The target was a 2Fe-2S ferredoxin-type domain-containing protein, or possibly one domain of it. The site comprised a short helix, the aspartate-bearing loop before it, and nearby loops and strands.

Target sequence: MIKLVVTDREGQVLSVNARAGISVMENIRELDNSVEAICGGLCACATCHVYIDPDWFPRLQSPAGEEQDLLQSLSGFNGARSRLSCQVEVSAELDGMALTIGPEE

Starting antibody Fv: VH: QVQLVQSGAEVKKPGSSVKVSCKASGGSFNKFRIHWVRQAPGQGLEWMGGITAKYDTADYNQRFKGRVTITADESTSTAYMELSSLRSEDTAVYYCARLNPKGLPSLGFYYWGQGTLVTVSS VL: DIVMTQTPLSLSVTPGQPASISCRSSQSLGQSNALIIHHWYLQKPGQSPQLLIYFVSDRASGVPDRFSGSGSGTDFTLKISRVEAEDVGVYYCMQKLDVLYTFGQGTKLEIK

A model of the two together, with the target as the first chain:
Amino acid sequence: MIKLVVTDREGQVLSVNARAGISVMENIRELDNSVEAICGGLCACATCHVYIDPDWFPRLQSPAGEEQDLLQSLSGFNGARSRLSCQVEVSAELDGMALTIGPEE
Amino acid sequence: QVQLVQSGAEVKKPGSSVKVSCKASGGSFNKFRIHWVRQAPGQGLEWMGGITAKYDTADYNQRFKGRVTITADESTSTAYMELSSLRSEDTAVYYCARLNPKGLPSLGFYYWGQGTLVTVSS
Amino acid sequence: DIVMTQTPLSLSVTPGQPASISCRSSQSLGQSNALIIHHWYLQKPGQSPQLLIYFVSDRASGVPDRFSGSGSGTDFTLKISRVEAEDVGVYYCMQKLDVLYTFGQGTKLEIK
């Protein structure tokens, strides 16, 4: 069982039972005050922006150029924490990963 | 096996600074933060800050604002904590610590250095 | 800053008897402050701290099932169902709020 520790936009901390093999976005989009994910994970918009906990961020594969370009357009971009949650696949190695839902853009 | 080995004990005068090292072995230095926690004699634990060597990014406990600097050297797998403007109340054992690697459900500070006693006295 | 308050600060327990340690977090410093992670550590005499309980109730590897954690909101409890001589030391609760870690002041457990 994989757990994600998610802080929503109102500061509430939620434990999410996550399914491996799909994205973080797909696991968290049904939460209240969560990512909009308007493009559905096509990496064509930045509405699935999250802040990965600094203890976890370096464990993830670096974002590809397309993801990086979208992230850098955000007013809330943080190069030490920001990812598009649709581009992060859940696996057993991410059990316990903490993240915060990014602000609405 | 992850091991964290710290530099030896130091005696310092008030107003000076100290730099404690923490050499990590047995793991991927760049994939994990190194954290610093201190313990004054007879007192509890106090988190000071942590660093991600890969991105050279550090976060600090606001209590130490302006006095603590945490750095890392990737080539030697060593993290450093420097505390300036030392006071007698900074006398403590200083620990470095790290989270568990992947594959375990433990997310707290699992690996700890042996501690470095810093004594501040005139 | 957020303060974690442990009670009691010390206890003496006859071997085989239960023990209970409470940890209370002070109020949040703002709407962005939320409890993310709550852990318990044991520091045995002369040793570095060791992780005991993580995520409120999950035991770290090698921790006996006589240790249990519970709680929610601002109130958390560590229980030892039957105290043994090897359980002596100082117990700390810790919380992580965003990127900040805060420890309780510690609870010393002695056998007597």
């Amino acid at each position: 069982m994989i757990k994600l520790v998610v802080t929503d936009r109102e500061g509430q901390v939620l434990s999410v039972n996550a399914r491996a093999g799909i994205s973080v976005m797909e696991n968290i989009r049904e939460l209240d005050n969560s990512v909009e994910a308007i493009c559905g994970g096509l990496c064509a918009c930045a509405t699935c922006h999250v802040y990965i906990d600094p203890d976890w961020f370096p464990r993830l594969q670096s974002p590809a150029g397309e993801e990086q370009d979208l992230l850098q357009s955000l007013s809330g971009f943080n190069g030490a924490r920001s990812r598009l949650s649709c581009q992060v696949e859940v696996s057993a190695e991410l059990d316990g990963m903490a993240l915060t839902i990014g602000p609405e853009e | 096996q992850v091991q964290l080995v710290q530099s030896g004990a130091e005696v310092k005068k008030p107003g000076s600074s100290v730099k404690v090292s923490c050499k990590a072995s047995g793991g991927s230095f760049n994939k994990f933060r190194i954290h610093w926690v201190r313990q004054a004699p007879g007192q509890g634990l106090e988190w000071m800050g942590g660093i991600t060597a890969k991105y050279d990014t550090a976060d600090y406990n606001q209590r130490f604002k302006g006095r603590v600097t945490i750095t890392a050297d990737e080539s030697t797998s060593t993290a450093y904590m420097e505390l300036s403007s030392l006071r007698s109340e900074d006398t403590a054992v200083y620990y470095c610590a790290r989270l568990n690697p992947k594959g375990l459900p433990s997310l707290g500070f699992y690996y700890w250095g042996q501690g470095t006693l810093v004594t501040v006295s005139s | 800053d957020i303060v974690m308050t442990q009670t009691p600060l010390s206890l003496s327990v006859t071997p085989g008897q239960p023990a209970s340690i409470s940890c209370r977090s002070s109020q949040s410093l703002g709407q962005s402050n939320a409890l993310i992670i709550h852990h318990w550590y044991l520091q045995k005499p002369g040793q570095s701290p060791q992780l005991l309980i993580y995520f409120v109730s999950d035991r770290a590897s090698g921790v006996p099932d006589r240790f249990s954690g519970s709680g929610s909101g601002t109130d958390f409890t560590l229980k030892i169902s039957r105290v043994e001589a090897e359980d002596v030391g100082v117990y700390y609760c810790m919380q992580k709020l965003d990127v900040l870690y805060t420890f309780g002041q510690g609870t010393k457990l002695e056998i007597k």

Every binding verdict here came from scoring the interface of a predicted structure, so neither structures nor outcomes were measured. Numbering runs sequentially along each chain. Each design was made from the best one so far, called the reference, and compared with it.

The first design carried heavy-chain p.Lys54Gln, at a CDR-H2 lysine that grazed target Pro58, Leu60 and Ser62. It was inferior by the score, and the starting Fv remained the reference. The variant could not be placed confidently, which left unclear whether the lysine's charge or its reach mattered.

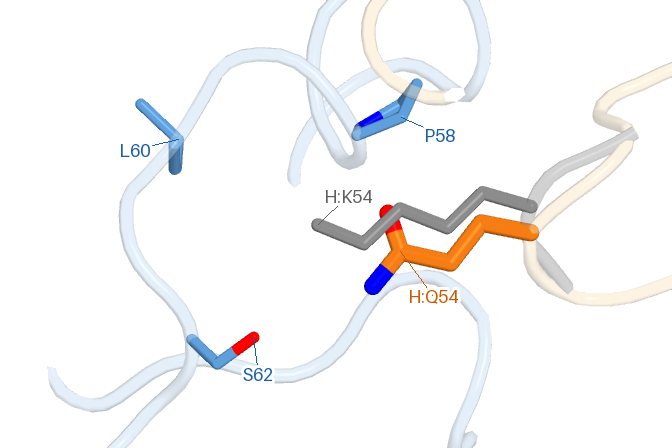
Heavy-chain p.Lys54Gln is shown with target Pro58, Leu60 and Ser62, with the old side chain gray, the new one orange and target residues blue. The close-ups each come from a single predicted structure, whose polar contacts are dashed; the text goes by what most predictions agree on, which may be fewer bonds.

In CDR-H3, heavy-chain p.Pro101Gly replaced a proline in marginal contact with target Arg59. The mutation was predicted to improve binding and entered the reference. Glycine's contact with Arg59 was also marginal, but light-chain Leu35 now rested on target Ser15, while heavy-chain Leu107 left target Trp56. Removing the proline ring may have freed the loop and let the Fv settle differently.

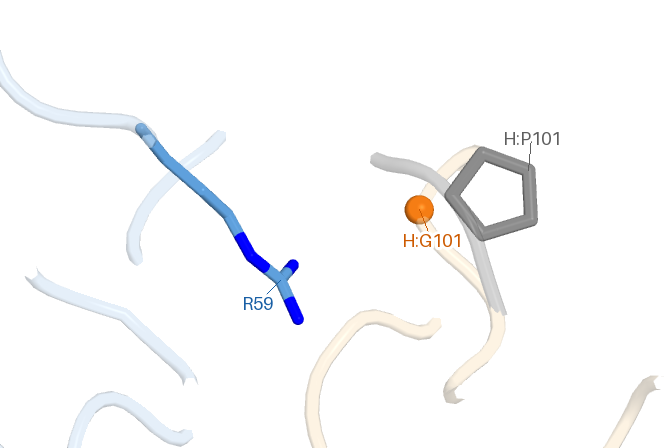
Heavy-chain p.Pro101Gly is shown beside target Arg59.

Heavy-chain p.Leu107Ser changed that CDR-H3 leucine, which now had no stable target partner. This design was superior by the score and became the reference. Serine found no partner either, so contacts did not explain the gain, though a small polar residue may suit a position where leucine no longer lay against the target.

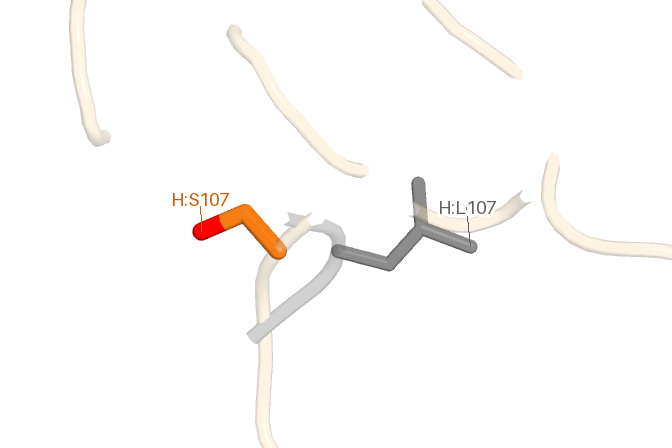
Heavy-chain p.Leu107Ser is shown with no target residue near enough to draw.

Heavy-chain p.His35Tyr altered a CDR-H1 histidine that hydrogen-bonded to target Asp55. By the model, the design was far less likely to bind, and it was dropped. Tyrosine kept the bond, and CDR-H3 gained contacts with target Asp55, Trp56 and Arg59. However, heavy-chain Lys54 and Tyr55 came off target Pro58, and light-chain Leu35 off target Val5. The larger ring probably shifted the interface at the expense of more useful packing.

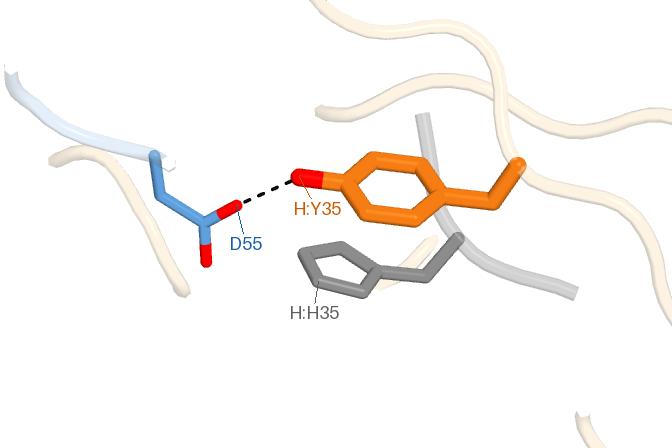
Heavy-chain p.His35Tyr is shown with target Asp55.

Also in CDR-H1, heavy-chain p.Lys31Tyr replaced a lysine that brushed target Asp55, Pro58 and Arg59. Binding was predicted to weaken, so lysine stayed. The tyrosine did lie against Pro58 and Arg59, but that packing may not have repaid the loss of a positive charge near Asp55.

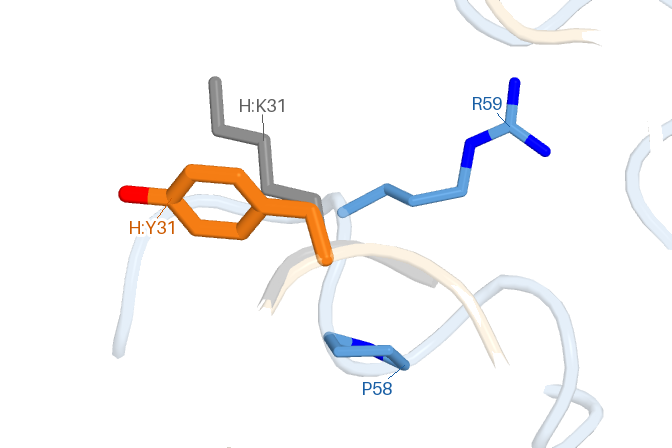
Heavy-chain p.Lys31Tyr appears beside target Pro58 and Arg59.

Light-chain p.Asp98Asn neutralized a CDR-L3 aspartate that formed a salt bridge with target Arg81. The design was about level by the score, and the reference was unchanged. Asparagine hydrogen-bonded to the same arginine, suggesting that a polar partner sufficed without a full charge.

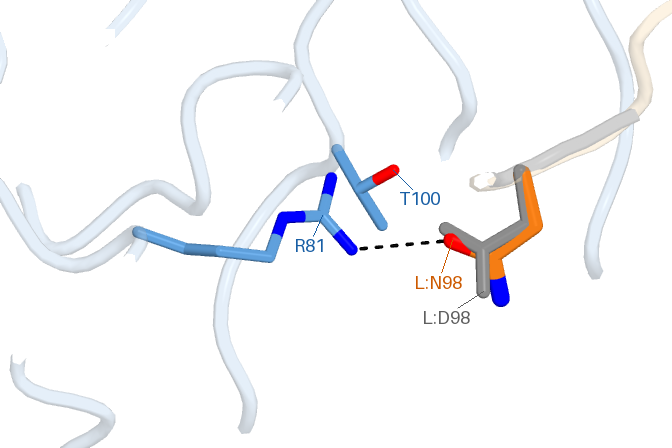
Light-chain p.Asp98Asn is shown with target Arg81 and Thr100.

Heavy-chain p.Arg33Glu reversed the charge of a CDR-H1 residue lying against target Pro54 and Asp55. It was predicted to impair binding severely and was not kept. No reliable pose emerged, but a carboxylate here would plausibly repel Asp55, and the shorter side chain would offer less packing surface.

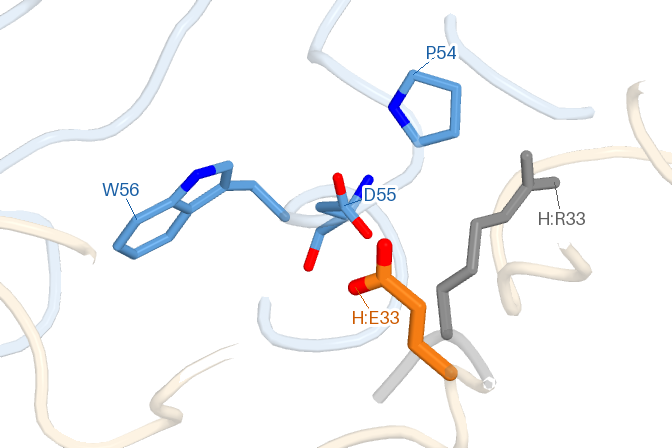
Heavy-chain p.Arg33Glu is laid onto the reference pose, with target Pro54, Asp55 and Trp56.

With heavy-chain p.Thr52Phe, an aromatic ring replaced a CDR-H2 threonine that sat against target Pro58. The result was far inferior by the score, and threonine was retained. The model could not position this Fv with confidence, perhaps because the ring was too large for the space beside the helix.

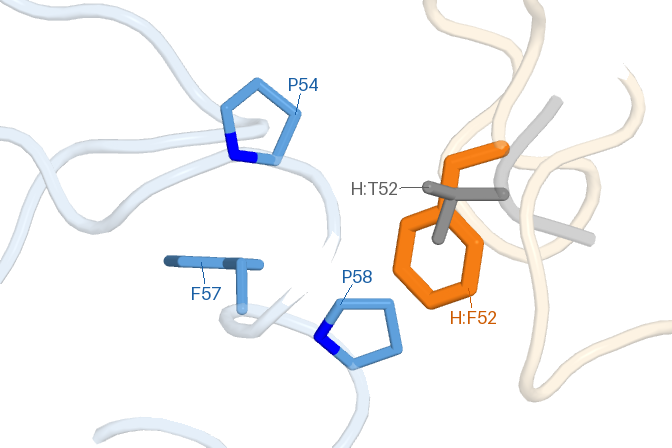
Heavy-chain p.Thr52Phe appears with target Pro54, Phe57 and Pro58.

Light-chain p.Lys96Ile exchanged the CDR-L3 lysine that formed salt bridges with target Asp53 and Asp55. The model rated the design much less likely to bind, and it was set aside. Its pose was uncertain, but isoleucine cannot pair with a carboxylate and would probably leave the acidic loop facing a nonpolar group.

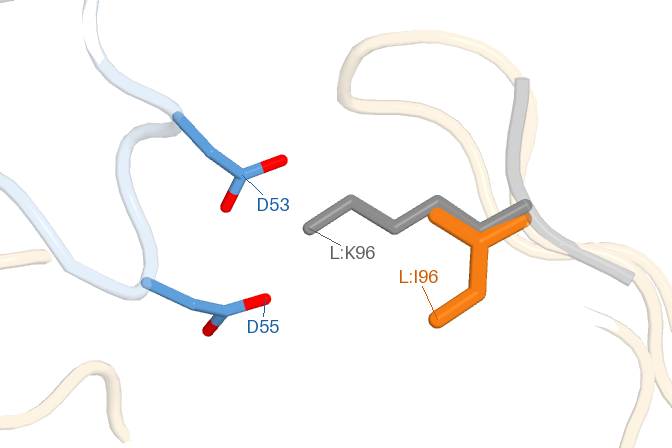
Light-chain p.Lys96Ile is laid onto the reference pose, with target Asp53 and Asp55.

In the same CDR, light-chain p.Tyr101Arg replaced a tyrosine hydrogen-bonded to target Asp55. Predicted binding weakened sharply, so the reference stood. There was no trustworthy pose to inspect. Although arginine complements aspartate in charge, it may have lacked the tyrosine's shape or brought too much positive charge near light-chain Lys96 and heavy-chain Arg33.

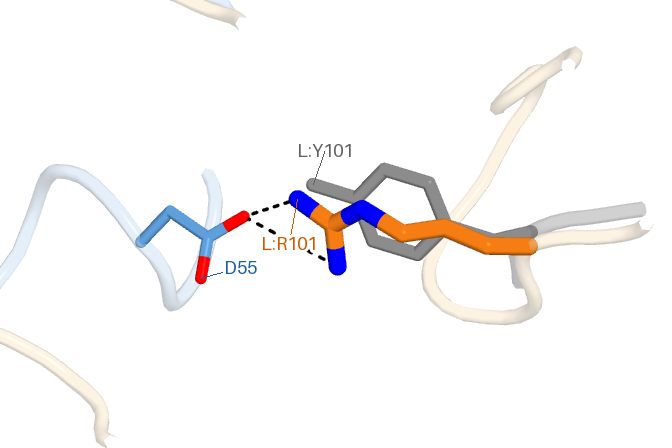
Light-chain p.Tyr101Arg is shown beside target Asp55.

Light-chain p.Val99Leu lengthened a CDR-L3 side chain resting on target Pro54. This design was inferior by the score and went no further. Leucine still met Pro54, but light-chain Asp98 lost its salt bridge to target Arg81, and light-chain Phe55 lost its packing on target Val5. The extra bulk may have nudged the light chain out of position.

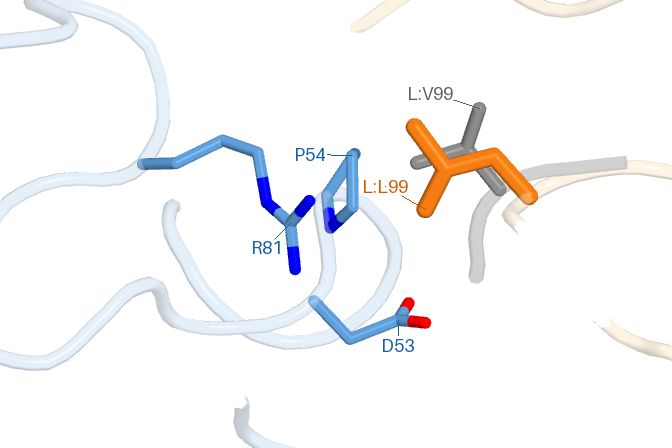
Light-chain p.Val99Leu is shown with target Asp53, Pro54 and Arg81.

Heavy-chain p.Tyr55Ala removed a CDR-H2 ring that covered target Phe57 and Pro58. The mutation was predicted to impair binding greatly and was discarded. Alanine contacted target Ala80 instead, and a methyl group probably could not replace the broad hydrophobic contact with the helix.

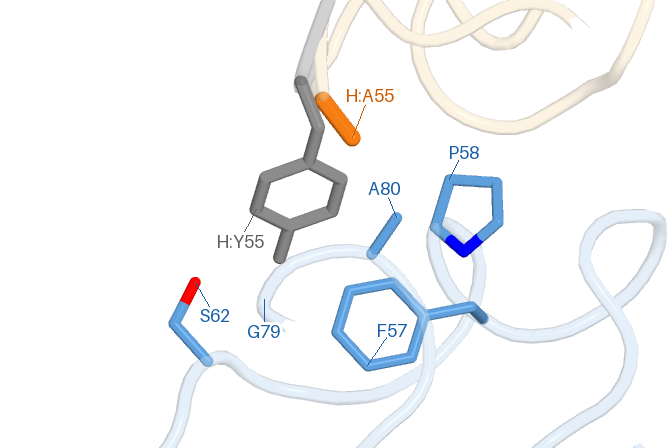
Heavy-chain p.Tyr55Ala appears with target Phe57, Pro58, Ser62, Gly79 and Ala80.

Heavy-chain p.Ser107Pro changed the serine introduced earlier, which had no lasting target contact. By the model, binding became less likely, and serine stayed. Proline also lacked a stable contact, while heavy-chain Pro105 reached target Asp95 and light-chain Phe55 left target Val5. Since serine outscored both leucine and proline, this position may favor a small polar residue that leaves the backbone free.

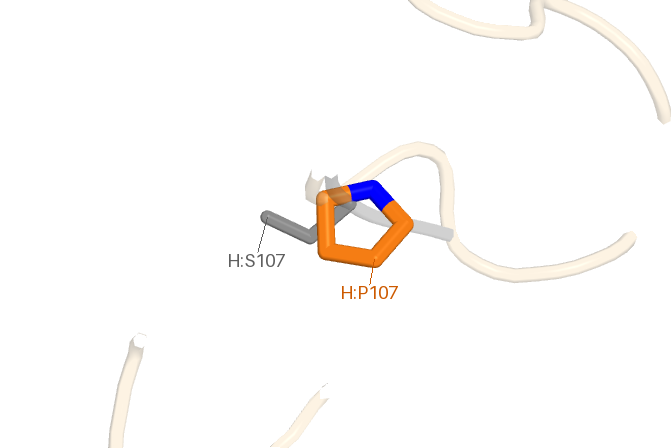
Heavy-chain p.Ser107Pro is shown with no target residue within drawing range.

Light-chain p.Leu97Phe enlarged a CDR-L3 residue that made no consistent contact with the target. It was predicted to strengthen binding, and the design became the reference. Phenylalanine made no consistent contact either, and light-chain Lys96 gave up its salt bridge to target Asp55. The contacts did not account for the gain, though the ring might have supported the loop from within the Fv.

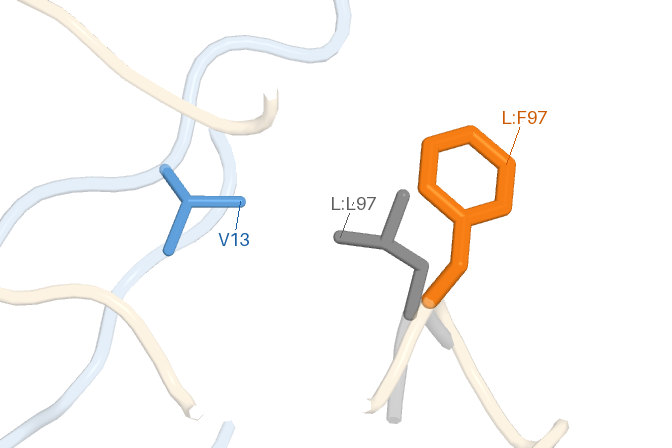
Light-chain p.Leu97Phe is shown with target Val13.

Heavy-chain p.Asn100Thr altered a CDR-H3 residue joined to target Arg59 by a backbone hydrogen bond. The score placed it as inferior, and asparagine was kept. Threonine only skimmed Arg59, while light-chain Lys96 regained its bridge to target Asp55. Branching close to the backbone may have disturbed the hydrogen bond, a loss that the restored bridge apparently did not offset.

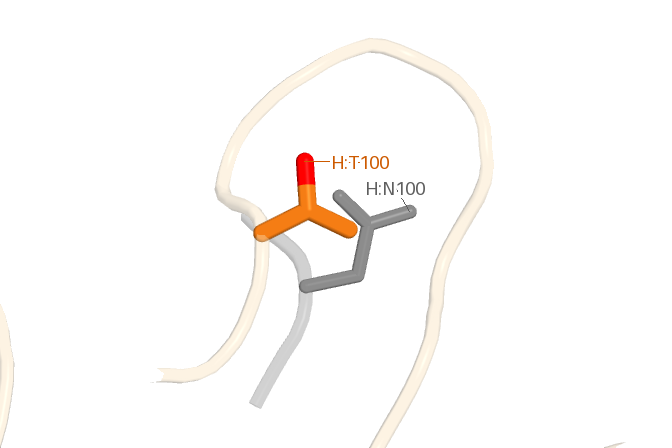
Heavy-chain p.Asn100Thr appears with no target residue close enough to draw.

In CDR-L1, light-chain p.Gly30Leu added a side chain where glycine lightly touched target Gln12 and Val13. Predicted binding was essentially unchanged, and the reference kept glycine. Leucine formed no persistent target contact, so its added surface probably went unused.

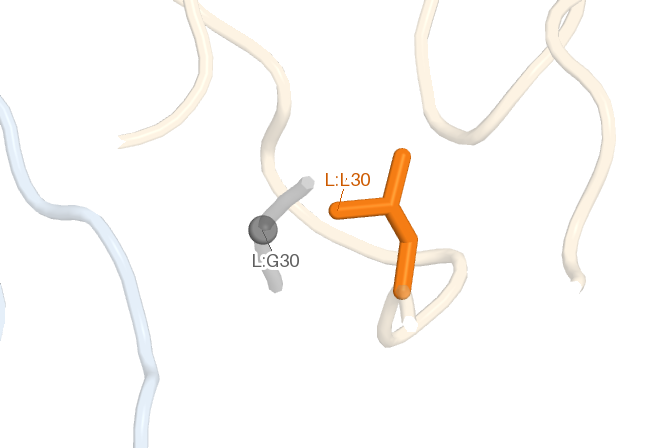
Light-chain p.Gly30Leu is shown with the old binder laid onto the new pose and no target residue near enough to draw.

Heavy-chain p.Asp59Phe replaced a CDR-H2 aspartate in slight contact with target Pro54. The design was far less likely to bind, by the model, and was not adopted. With no dependable pose, the cause remained uncertain, although a bulky ring may have crowded the packing around Pro54.

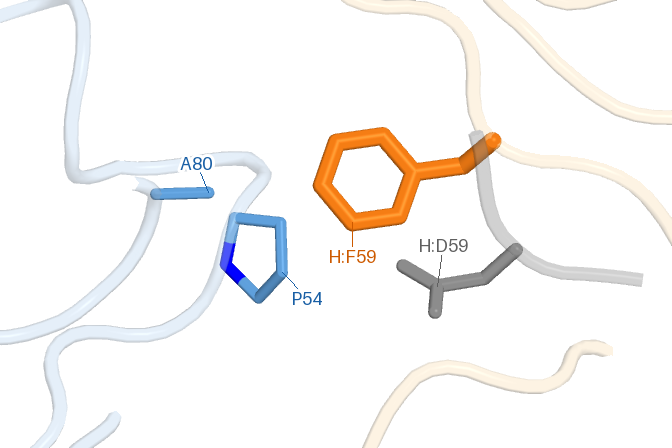
Heavy-chain p.Asp59Phe is shown with target Pro54 and Ala80.

The best design combined heavy-chain p.Pro101Gly/p.Leu107Ser with light-chain p.Leu97Phe. It was far superior to the starting Fv by the score, and its interface was predicted with confidence.

Final sequence: VH: QVQLVQSGAEVKKPGSSVKVSCKASGGSFNKFRIHWVRQAPGQGLEWMGGITAKYDTADYNQRFKGRVTITADESTSTAYMELSSLRSEDTAVYYCARLNGKGLPSSGFYYWGQGTLVTVSS VL: DIVMTQTPLSLSVTPGQPASISCRSSQSLGQSNALIIHHWYLQKPGQSPQLLIYFVSDRASGVPDRFSGSGSGTDFTLKISRVEAEDVGVYYCMQKFDVLYTFGQGTKLEIK

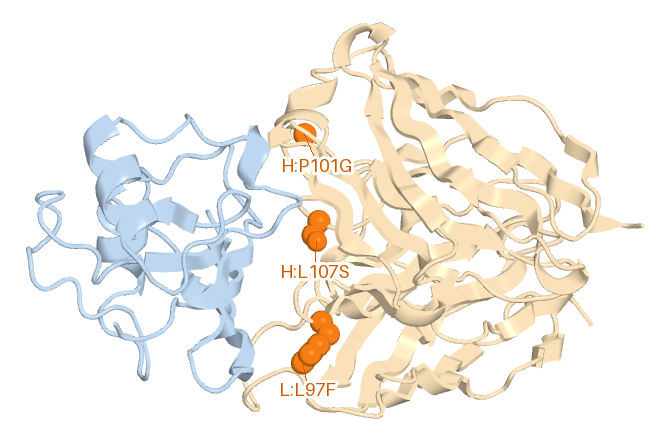
The whole final complex is shown with the target pale blue, the binder pale orange and the side chains that differ from the start as orange spheres.

The predictions favored a binder that met the target's Asp53, Pro54 and Asp55 with well-fitted basic and hydrogen-bonding side chains. Light-chain Lys96 paired with Asp53, heavy-chain Arg33 lay on Pro54 and Asp55, and heavy-chain His35 and light-chain Tyr101 bonded to Asp55. Against Pro54, compact light-chain Val99 was preferred to leucine. On the target helix, the model favored an aromatic ring at heavy-chain 55 over Phe57 and Pro58, a small residue at heavy-chain 52, lysine at heavy-chain 54, and the backbone hydrogen bond between heavy-chain Asn100 and Arg59. Target Arg81 accepted either aspartate or asparagine at light-chain 98. CDR-L1 and CDR-L2 extended the interface over the target's strands, though those contacts went largely untested.

The predicted gains came from CDR3 positions with little direct target contact: glycine at heavy-chain 101, serine at heavy-chain 107 and phenylalanine at light-chain 97. The predictions disfavored removing positive charge near the acidic loop, trading light-chain Tyr101 for arginine, placing proline at heavy-chain 101 or 107, and introducing large rings at heavy-chain 35, 52 or 59.